The target was a bacterial flavodoxin.

Target sequence: MTLAKIVYASMTGNTEEIADIVSEAFENLNIEVEIDECTQVDAEDFEAADICVVATYTYGEGDLPDEIVDFYEELQELDLSGKVYGVCGSGDTFYEQYCKSVDDFDSAFTKTGASKGAENVKVEMAAEEEDIENLEAFAKKLVEAAS

Starting minibinder sequence: GPSPEEIAEFRARVRLVIRLMKKLGMRELLKEFVKIFGKKKAPDDPELRRQLVELSEILERRLKAAQ

Structure prediction before any mutation:
Amino acid sequence: MTLAKIVYASMTGNTEEIADIVSEAFENLNIEVEIDECTQVDAEDFEAADICVVATYTYGEGDLPDEIVDFYEELQELDLSGKVYGVCGSGDTFYEQYCKSVDDFDSAFTKTGASKGAENVKVEMAAEEEDIENLEAFAKKLVEAAS
Amino acid sequence: GPSPEEIAEFRARVRLVIRLMKKLGMRELLKEFVKIFGKKKAPDDPELRRQLVELSEILERRLKAAQ
Repeated sequence: MTLAKIVYASMTGNTEEIADIVSEAFENLNIEVEIDECTQVDAEDFEAADICVVATYTYGEGDLPDEIVDFYEELQELDLSGKVYGVCGSGDTFYEQYCKSVDDFDSAFTKTGASKGAENVKVEMAAEEEDIENLEAFAKKLVEAAS
Repeated sequence: GPSPEEIAEFRARVRLVIRLMKKLGMRELLKEFVKIFGKKKAPDDPELRRQLVELSEILERRLKAAQ
């Protein structure tokens, strides 16, 4: 059975909700899913998964959440060849560095040898109906890429 | 309020504590720590900033002793 692992960083709950939407979409596609807050797992845990997902937020000047920096650094050193990845997250279009942490994780995953399975999903603030649809399509594309 | 330099130093110290707690396997305490200190701005209270420095030093000594 295909295993998806979702790791998230969330301050206000918006990004946790994004991760939950993706998790539920995987479950509806009959994919086994593990979902964890970033301080509770090691990046190395992605080695057991077929599909690797990071959901992150961006704060202020385009910074990674402080709580996910160690995970980000560890991720870049892994060999995830043969696996599929996707990145999603939340931000605020008011700032020039909109969802920069999503782009940073996309770049980190490319260093691992994992294959990108879907375009990044960037959500402004809290997810709305269109965002939910985009996240569901995101999950479906990831499953298709891993099959 | 704190200067930009003080904010940057605070954030760096928070990240260090997170790394140290993670390496020491203090996962439940780490979750609570992030709820309190993951707000990106240095607290106005200098005592809290000083206590964070002290905490990081204690954690560093524990990690070195465990190596």

Every structure and every effect on binding described here was computed, and none was measured.

The first step changed arginine 19 to aspartate in the binder's first helix, and predicted binding to the target was lower. Arg19 had rested against the target's Asp70, whereas the variant could not be placed with confidence. Facing one carboxylate with another probably caused repulsion.

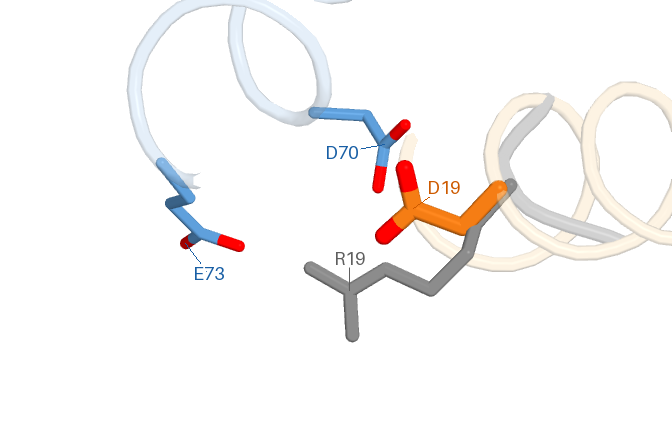
Arginine 19 to aspartate, overlaid on the earlier pose, with the old side chain gray, the new one orange and the target's Asp70 and Glu73 blue. Here and below, any dashes link polar atoms that lie close in one sampled model; some don't hold up in repeat predictions, and the text doesn't count them.

Changing lysine 22 to tyrosine, in the same helix, gave a variant predicted to bind far less strongly than the starting design. Lys22 had formed a salt bridge with the target's Asp70 and a hydrogen bond to its Val41 backbone. Tyrosine, bulky and uncharged, could not supply that bridge, and no reliable pose emerged.

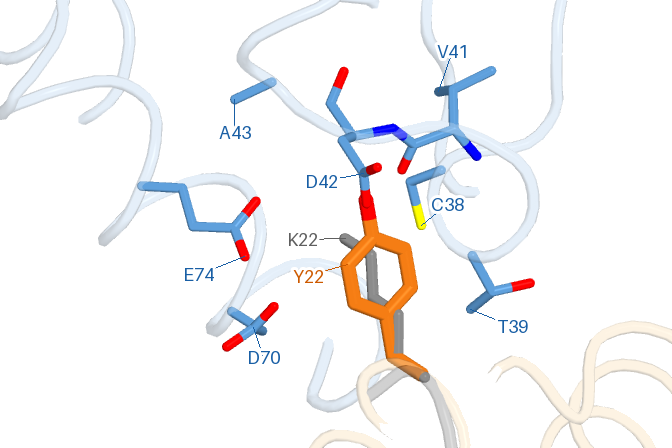
Lysine 22 to tyrosine, overlaid on the earlier pose near the target's Val41, Asp42 and Asp70.

With arginine 19 changed to histidine, the modelled binder held the target about as firmly. His19 still lay against the target's Asp70 and added a hydrogen bond to it. This position apparently accepted a hydrogen-bond donor more readily than an acid, but the starting design remained the best so far.

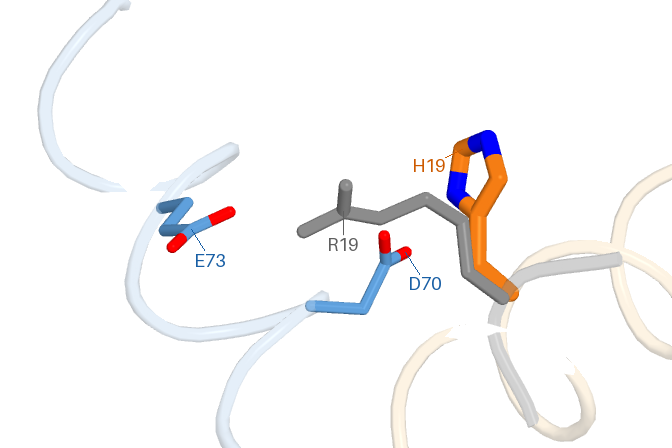
Arginine 19 to histidine, with the target's Asp70 and Glu73.

For lysine 22 to methionine, predicted binding was much lower, and the pose was uncertain. Methionine resembles lysine in length and flexibility but lacks its amino group. Together with the tyrosine result, this suggested that the positive charge mattered beside the target's Asp70.

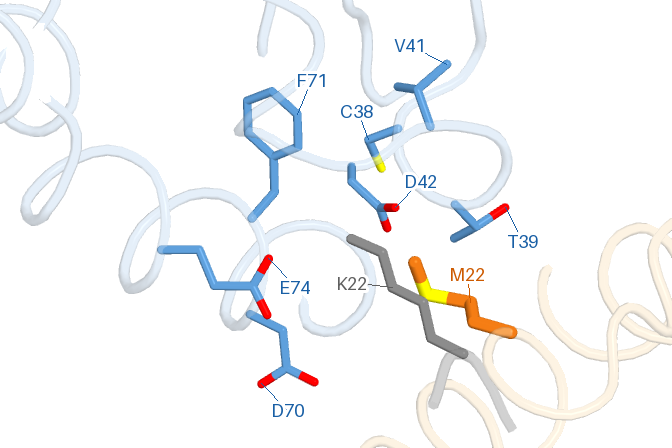
Lysine 22 to methionine, near the target's Val41, Asp70 and Glu74.

Changing isoleucine 18 to histidine in the first helix also gave a variant expected to bind much less strongly. Ile18 had nestled against the target's Asp66 and Glu67, while His18 yielded no dependable pose. A flat, polar ring may have fitted poorly in the space left for a branched hydrocarbon.

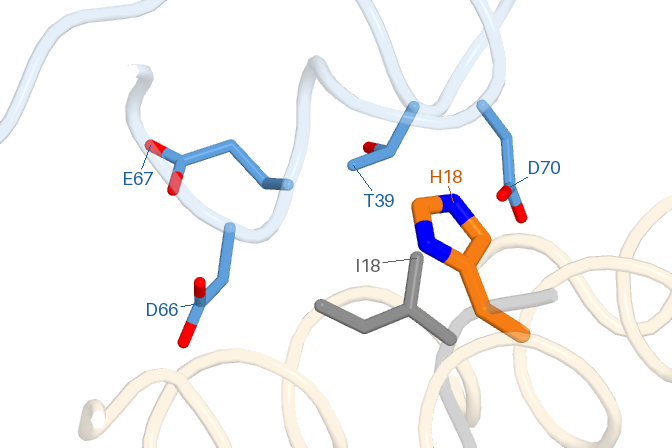
Isoleucine 18 to histidine, near the target's Thr39, Asp66 and Glu67.

With proline 43 changed to histidine in a binder loop, the model held the target far more firmly, and this became the best design so far. Pro43 had made no lasting contact, and His43 only grazed the target's Tyr59. Elsewhere, the binder's Arg11 gained packing against Tyr59 and Asp66 and a hydrogen bond to the Leu64 backbone. The binder's Lys40 lost its own bond to that backbone, Ile18 left Asp66, and Lys22 lost its bridge to Asp70. The benefit was probably indirect, with the removal of a rigid proline letting the interface resettle.

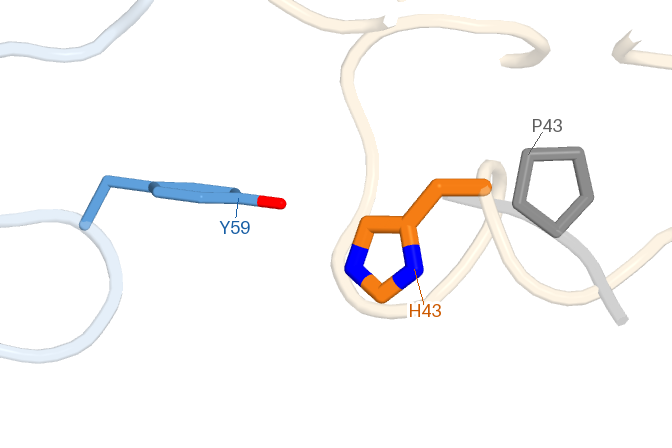
Proline 43 to histidine, with the old binder overlaid on the new pose beside the target's Tyr59.

For valine 14 to lysine in the first helix, predicted binding was much lower than for the His43 design. Val14 had only brushed the target's Asp66, whereas Lys14 packed against it and formed a salt bridge. The binder's Lys22 also engaged the target's Val41 backbone and Asp42, but Arg27 lost its bonds to both and to the Thr39 backbone. A new charge pair evidently did not guarantee a better interface, although the contacts left the size of the loss unexplained.

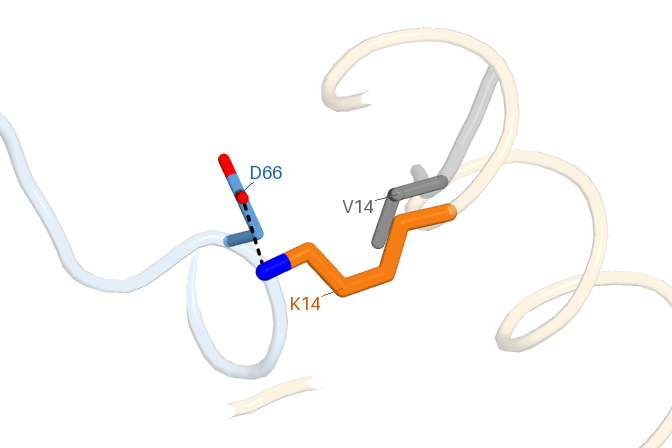
Valine 14 to lysine, with the target's Asp66.

Changing arginine 11 to tyrosine, also in the first helix, gave a variant predicted to bind far less strongly than the best design so far. Arg11 had formed salt bridges with the target's Asp63 and Asp66 while contacting Tyr59 and the Leu64 backbone. The variant had no trustworthy pose, plausibly because a neutral ring could not replace arginine's charged, multiply bonding tip.

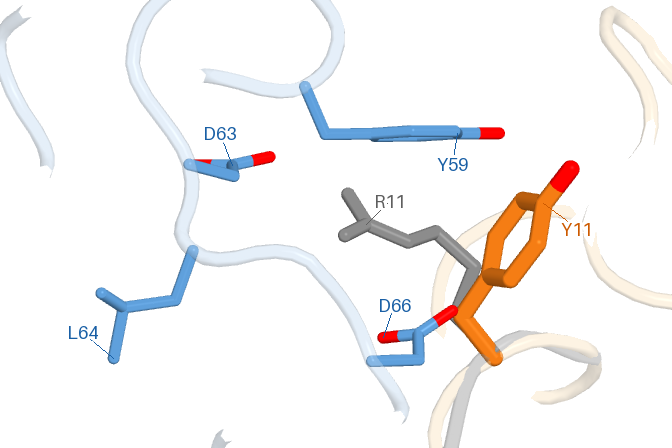
Arginine 11 to tyrosine, overlaid on the earlier pose near the target's Tyr59, Asp63, Leu64 and Asp66.

With arginine 15 changed to phenylalanine, one helical turn along, the modelled binder held the target much less firmly. Arg15 had leaned on the target's Val69 and Asp66 and formed a salt bridge with the latter. Phenylalanine offered a nonpolar surface but no charge, and the variant's placement was uncertain.

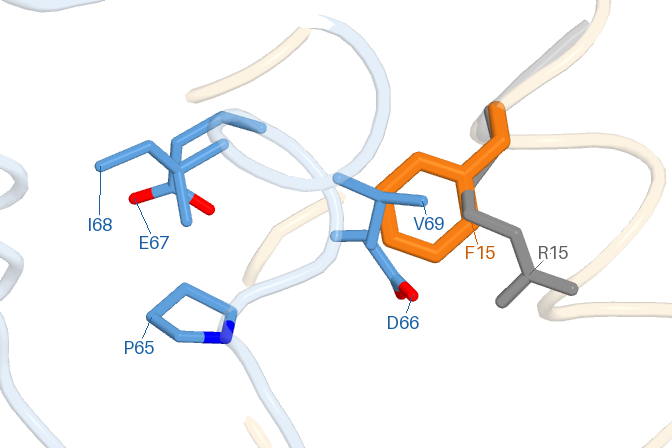
Arginine 15 to phenylalanine, overlaid on the earlier pose near the target's Asp66 and Val69.

For leucine 30 to tryptophan in the binder's second helix, computed binding was much lower. Leu30 had sat against the target's Thr39, while Trp30 gave no convincing pose. The large indole ring was probably too bulky for this spot.

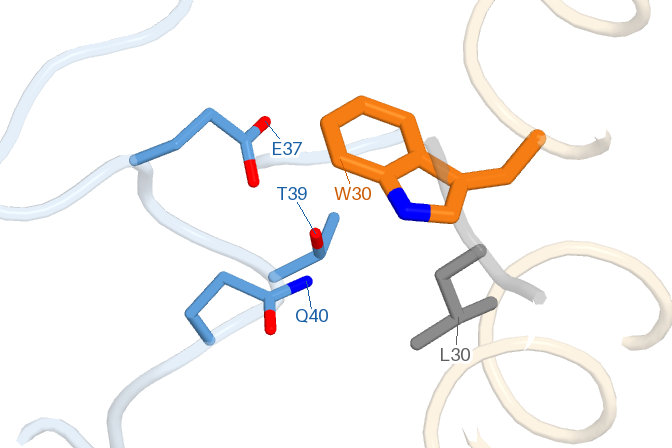
Leucine 30 to tryptophan, near the target's Glu37, Thr39 and Gln40.

Changing lysine 39 to serine in the binder's loop gave a variant predicted to bind more strongly, and it was carried forward alongside His43. Both lysine and serine only skimmed the target's Met11 and Tyr59. The binder's His43, however, now packed against Tyr59 and hydrogen-bonded to it, so the shorter side chain may have helped the loop settle.

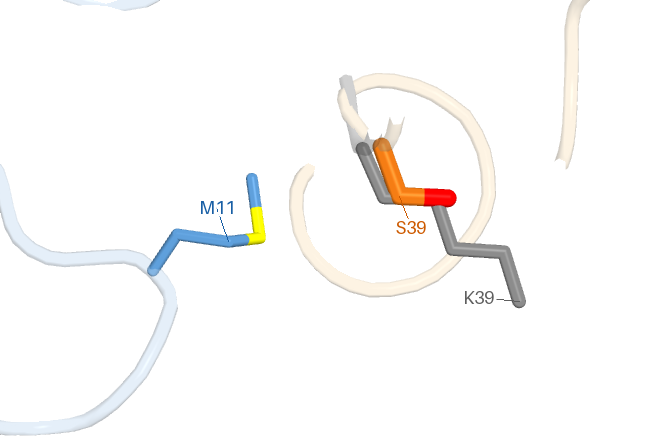
Lysine 39 to serine, with the target's Met11.

With arginine 15 changed to tyrosine, the model held the target far less firmly than the Ser39 design did. No secure pose replaced Arg15's contacts with the target's Asp66 and Val69. A hydroxyl on the ring was apparently no substitute for the salt bridge.

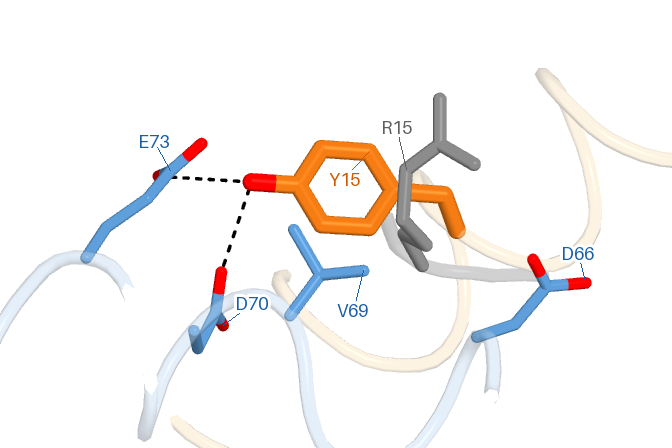
Arginine 15 to tyrosine, near the target's Asp66, Val69 and Asp70.

For arginine 15 to asparagine, predicted binding was likewise much lower, and the pose was again unresolved. Because this small polar residue fared as poorly as the aromatics, bulk alone could not explain the losses. The position more likely needed arginine's charge and reach toward the target's Asp66.

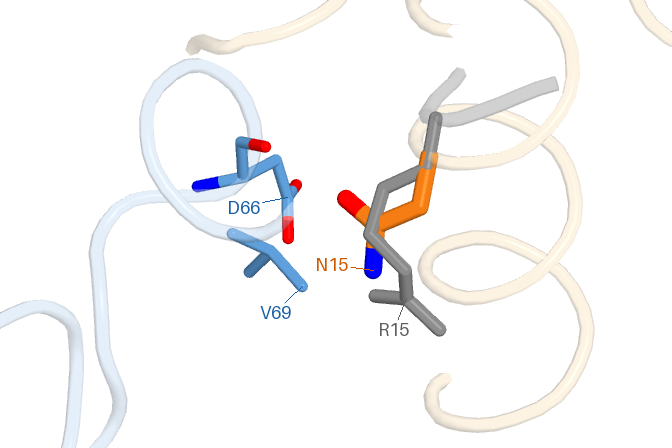
Arginine 15 to asparagine, with the target's Asp66 and Val69.

Changing isoleucine 18 to phenylalanine gave a variant expected to bind much less strongly than the best design so far. Ile18 had by now touched only the target's Glu67, while Phe18 also reached Thr39 and Asp70. The binder's Lys22 gained salt bridges to Asp70 and Glu74, and its Lys31 lost contact with Glu37. These mostly added contacts did not explain the drop, but the similar result with histidine suggested that rings suited this position poorly.

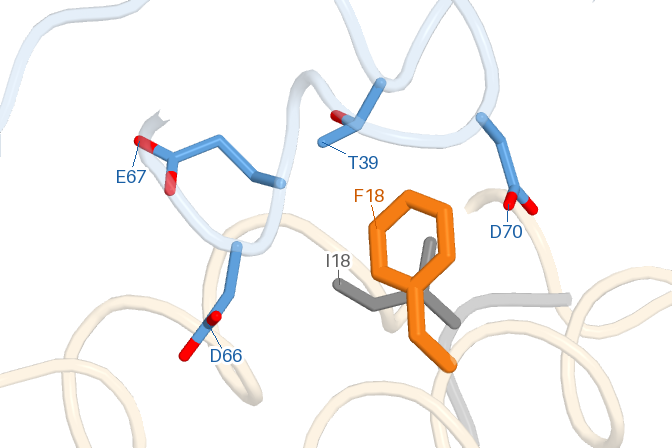
Isoleucine 18 to phenylalanine, with the target's Thr39, Glu67 and Asp70.

With lysine 40 changed to isoleucine in the loop, the modelled binder held the target about as firmly, and the change was not kept. Lys40 had retained only its packing against the target's Tyr59, which Ile40 reproduced. The positive charge therefore seemed dispensable at this stage.

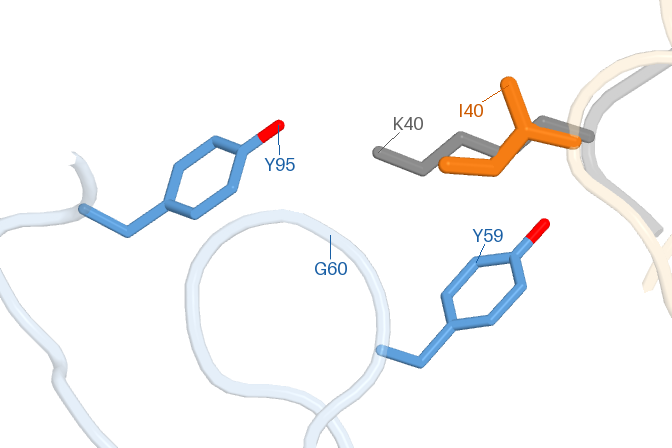
Lysine 40 to isoleucine, with the target's Tyr59, Gly60 and Tyr95.

For lysine 40 to glutamate, predicted binding was higher, and this became the best design so far. Glu40 kept the packing against the target's Tyr59 and added a hydrogen bond to its Gly60 backbone, although the binder's His43 lost its grip on Tyr59. A carboxylate can accept a hydrogen bond from a backbone amide, which neither lysine's nor isoleucine's side chain can do. This may explain why an acid helped against an otherwise acidic surface.

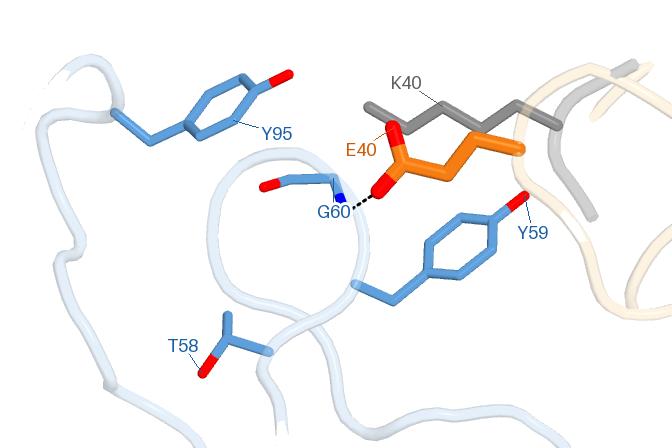
Lysine 40 to glutamate, with the target's Thr58, Tyr59 and Gly60.

Changing arginine 27 to serine in the second helix gave a variant predicted to bind about as strongly as the Glu40 design, and it was not adopted. Arg27 had bonded to the target's Thr39 and Val41 backbone, packed against Gln40 and formed a salt bridge with Asp42. Ser27 kept only the hydrogen bond from the binder's main chain to Gln40. The binder's Lys22 took over at Val41 and Asp42, probably compensating, while Val14 gained contact with Asp66 and Lys31 left Glu37.

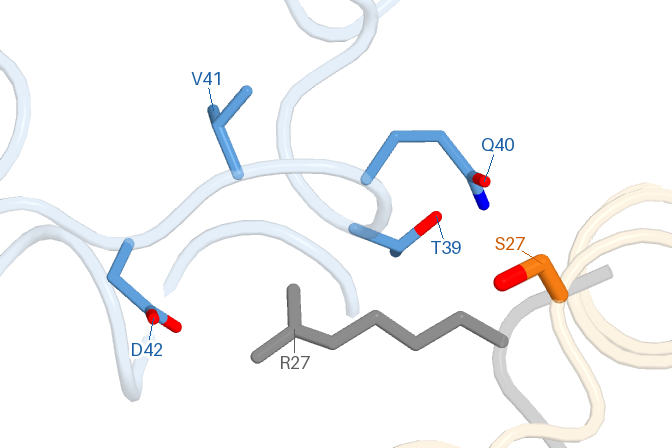
Arginine 27 to serine, with the target's Thr39, Gln40, Val41 and Asp42.

With serine 3 changed to proline near the binder's amino terminus, the model again held the target about as firmly. Neither residue made a sustained contact with the target, and the change was not kept.

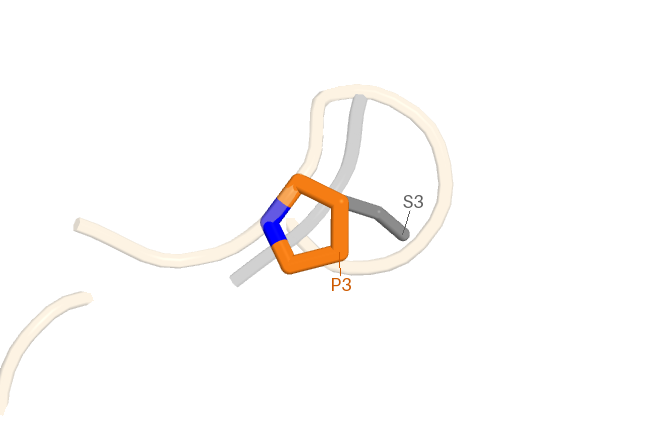
Serine 3 to proline, with no target residue close enough to be drawn.

The best design overall combined proline 43 to histidine, lysine 39 to serine and lysine 40 to glutamate. It had a confidently modelled interface and was predicted to bind far better than the starting design.

Final sequence: GPSPEEIAEFRARVRLVIRLMKKLGMRELLKEFVKIFGSEKAHDDPELRRQLVELSEILERRLKAAQ

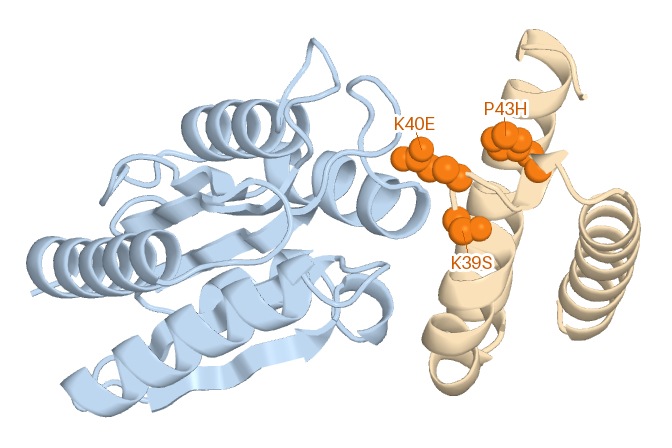
The final complex, with the target pale blue, the binder pale orange and the changed side chains as orange spheres.

Against this flavodoxin, the predictions favored long, positive side chains on the binder's first helix: Arg11 facing the target's Asp63 and Asp66, and Arg15 facing Asp66 and Val69. Position 19 accepted arginine or histidine beside the target's Asp70. Lysine was preferred at 22 in the starting design, though it made no steady contact in the final one. Aliphatic residues supplied packing, with the binder's Ile18 and Val34 against Glu67 and its Leu30 against Thr39. The binder's Arg27 engaged the target from Thr39 to Asp42 but was replaceable, apparently because Lys22 could stand in.

All the predicted gains came from the binder's loop near the target's Tyr59, where the models favored a small serine at 39, a glutamate at 40 to bond with the Gly60 backbone, and histidine over proline at 43. They disfavored neutral replacements at binder positions 11, 15 and 22, an acid at 19, rings at 18 and 30, and an extra lysine at 14.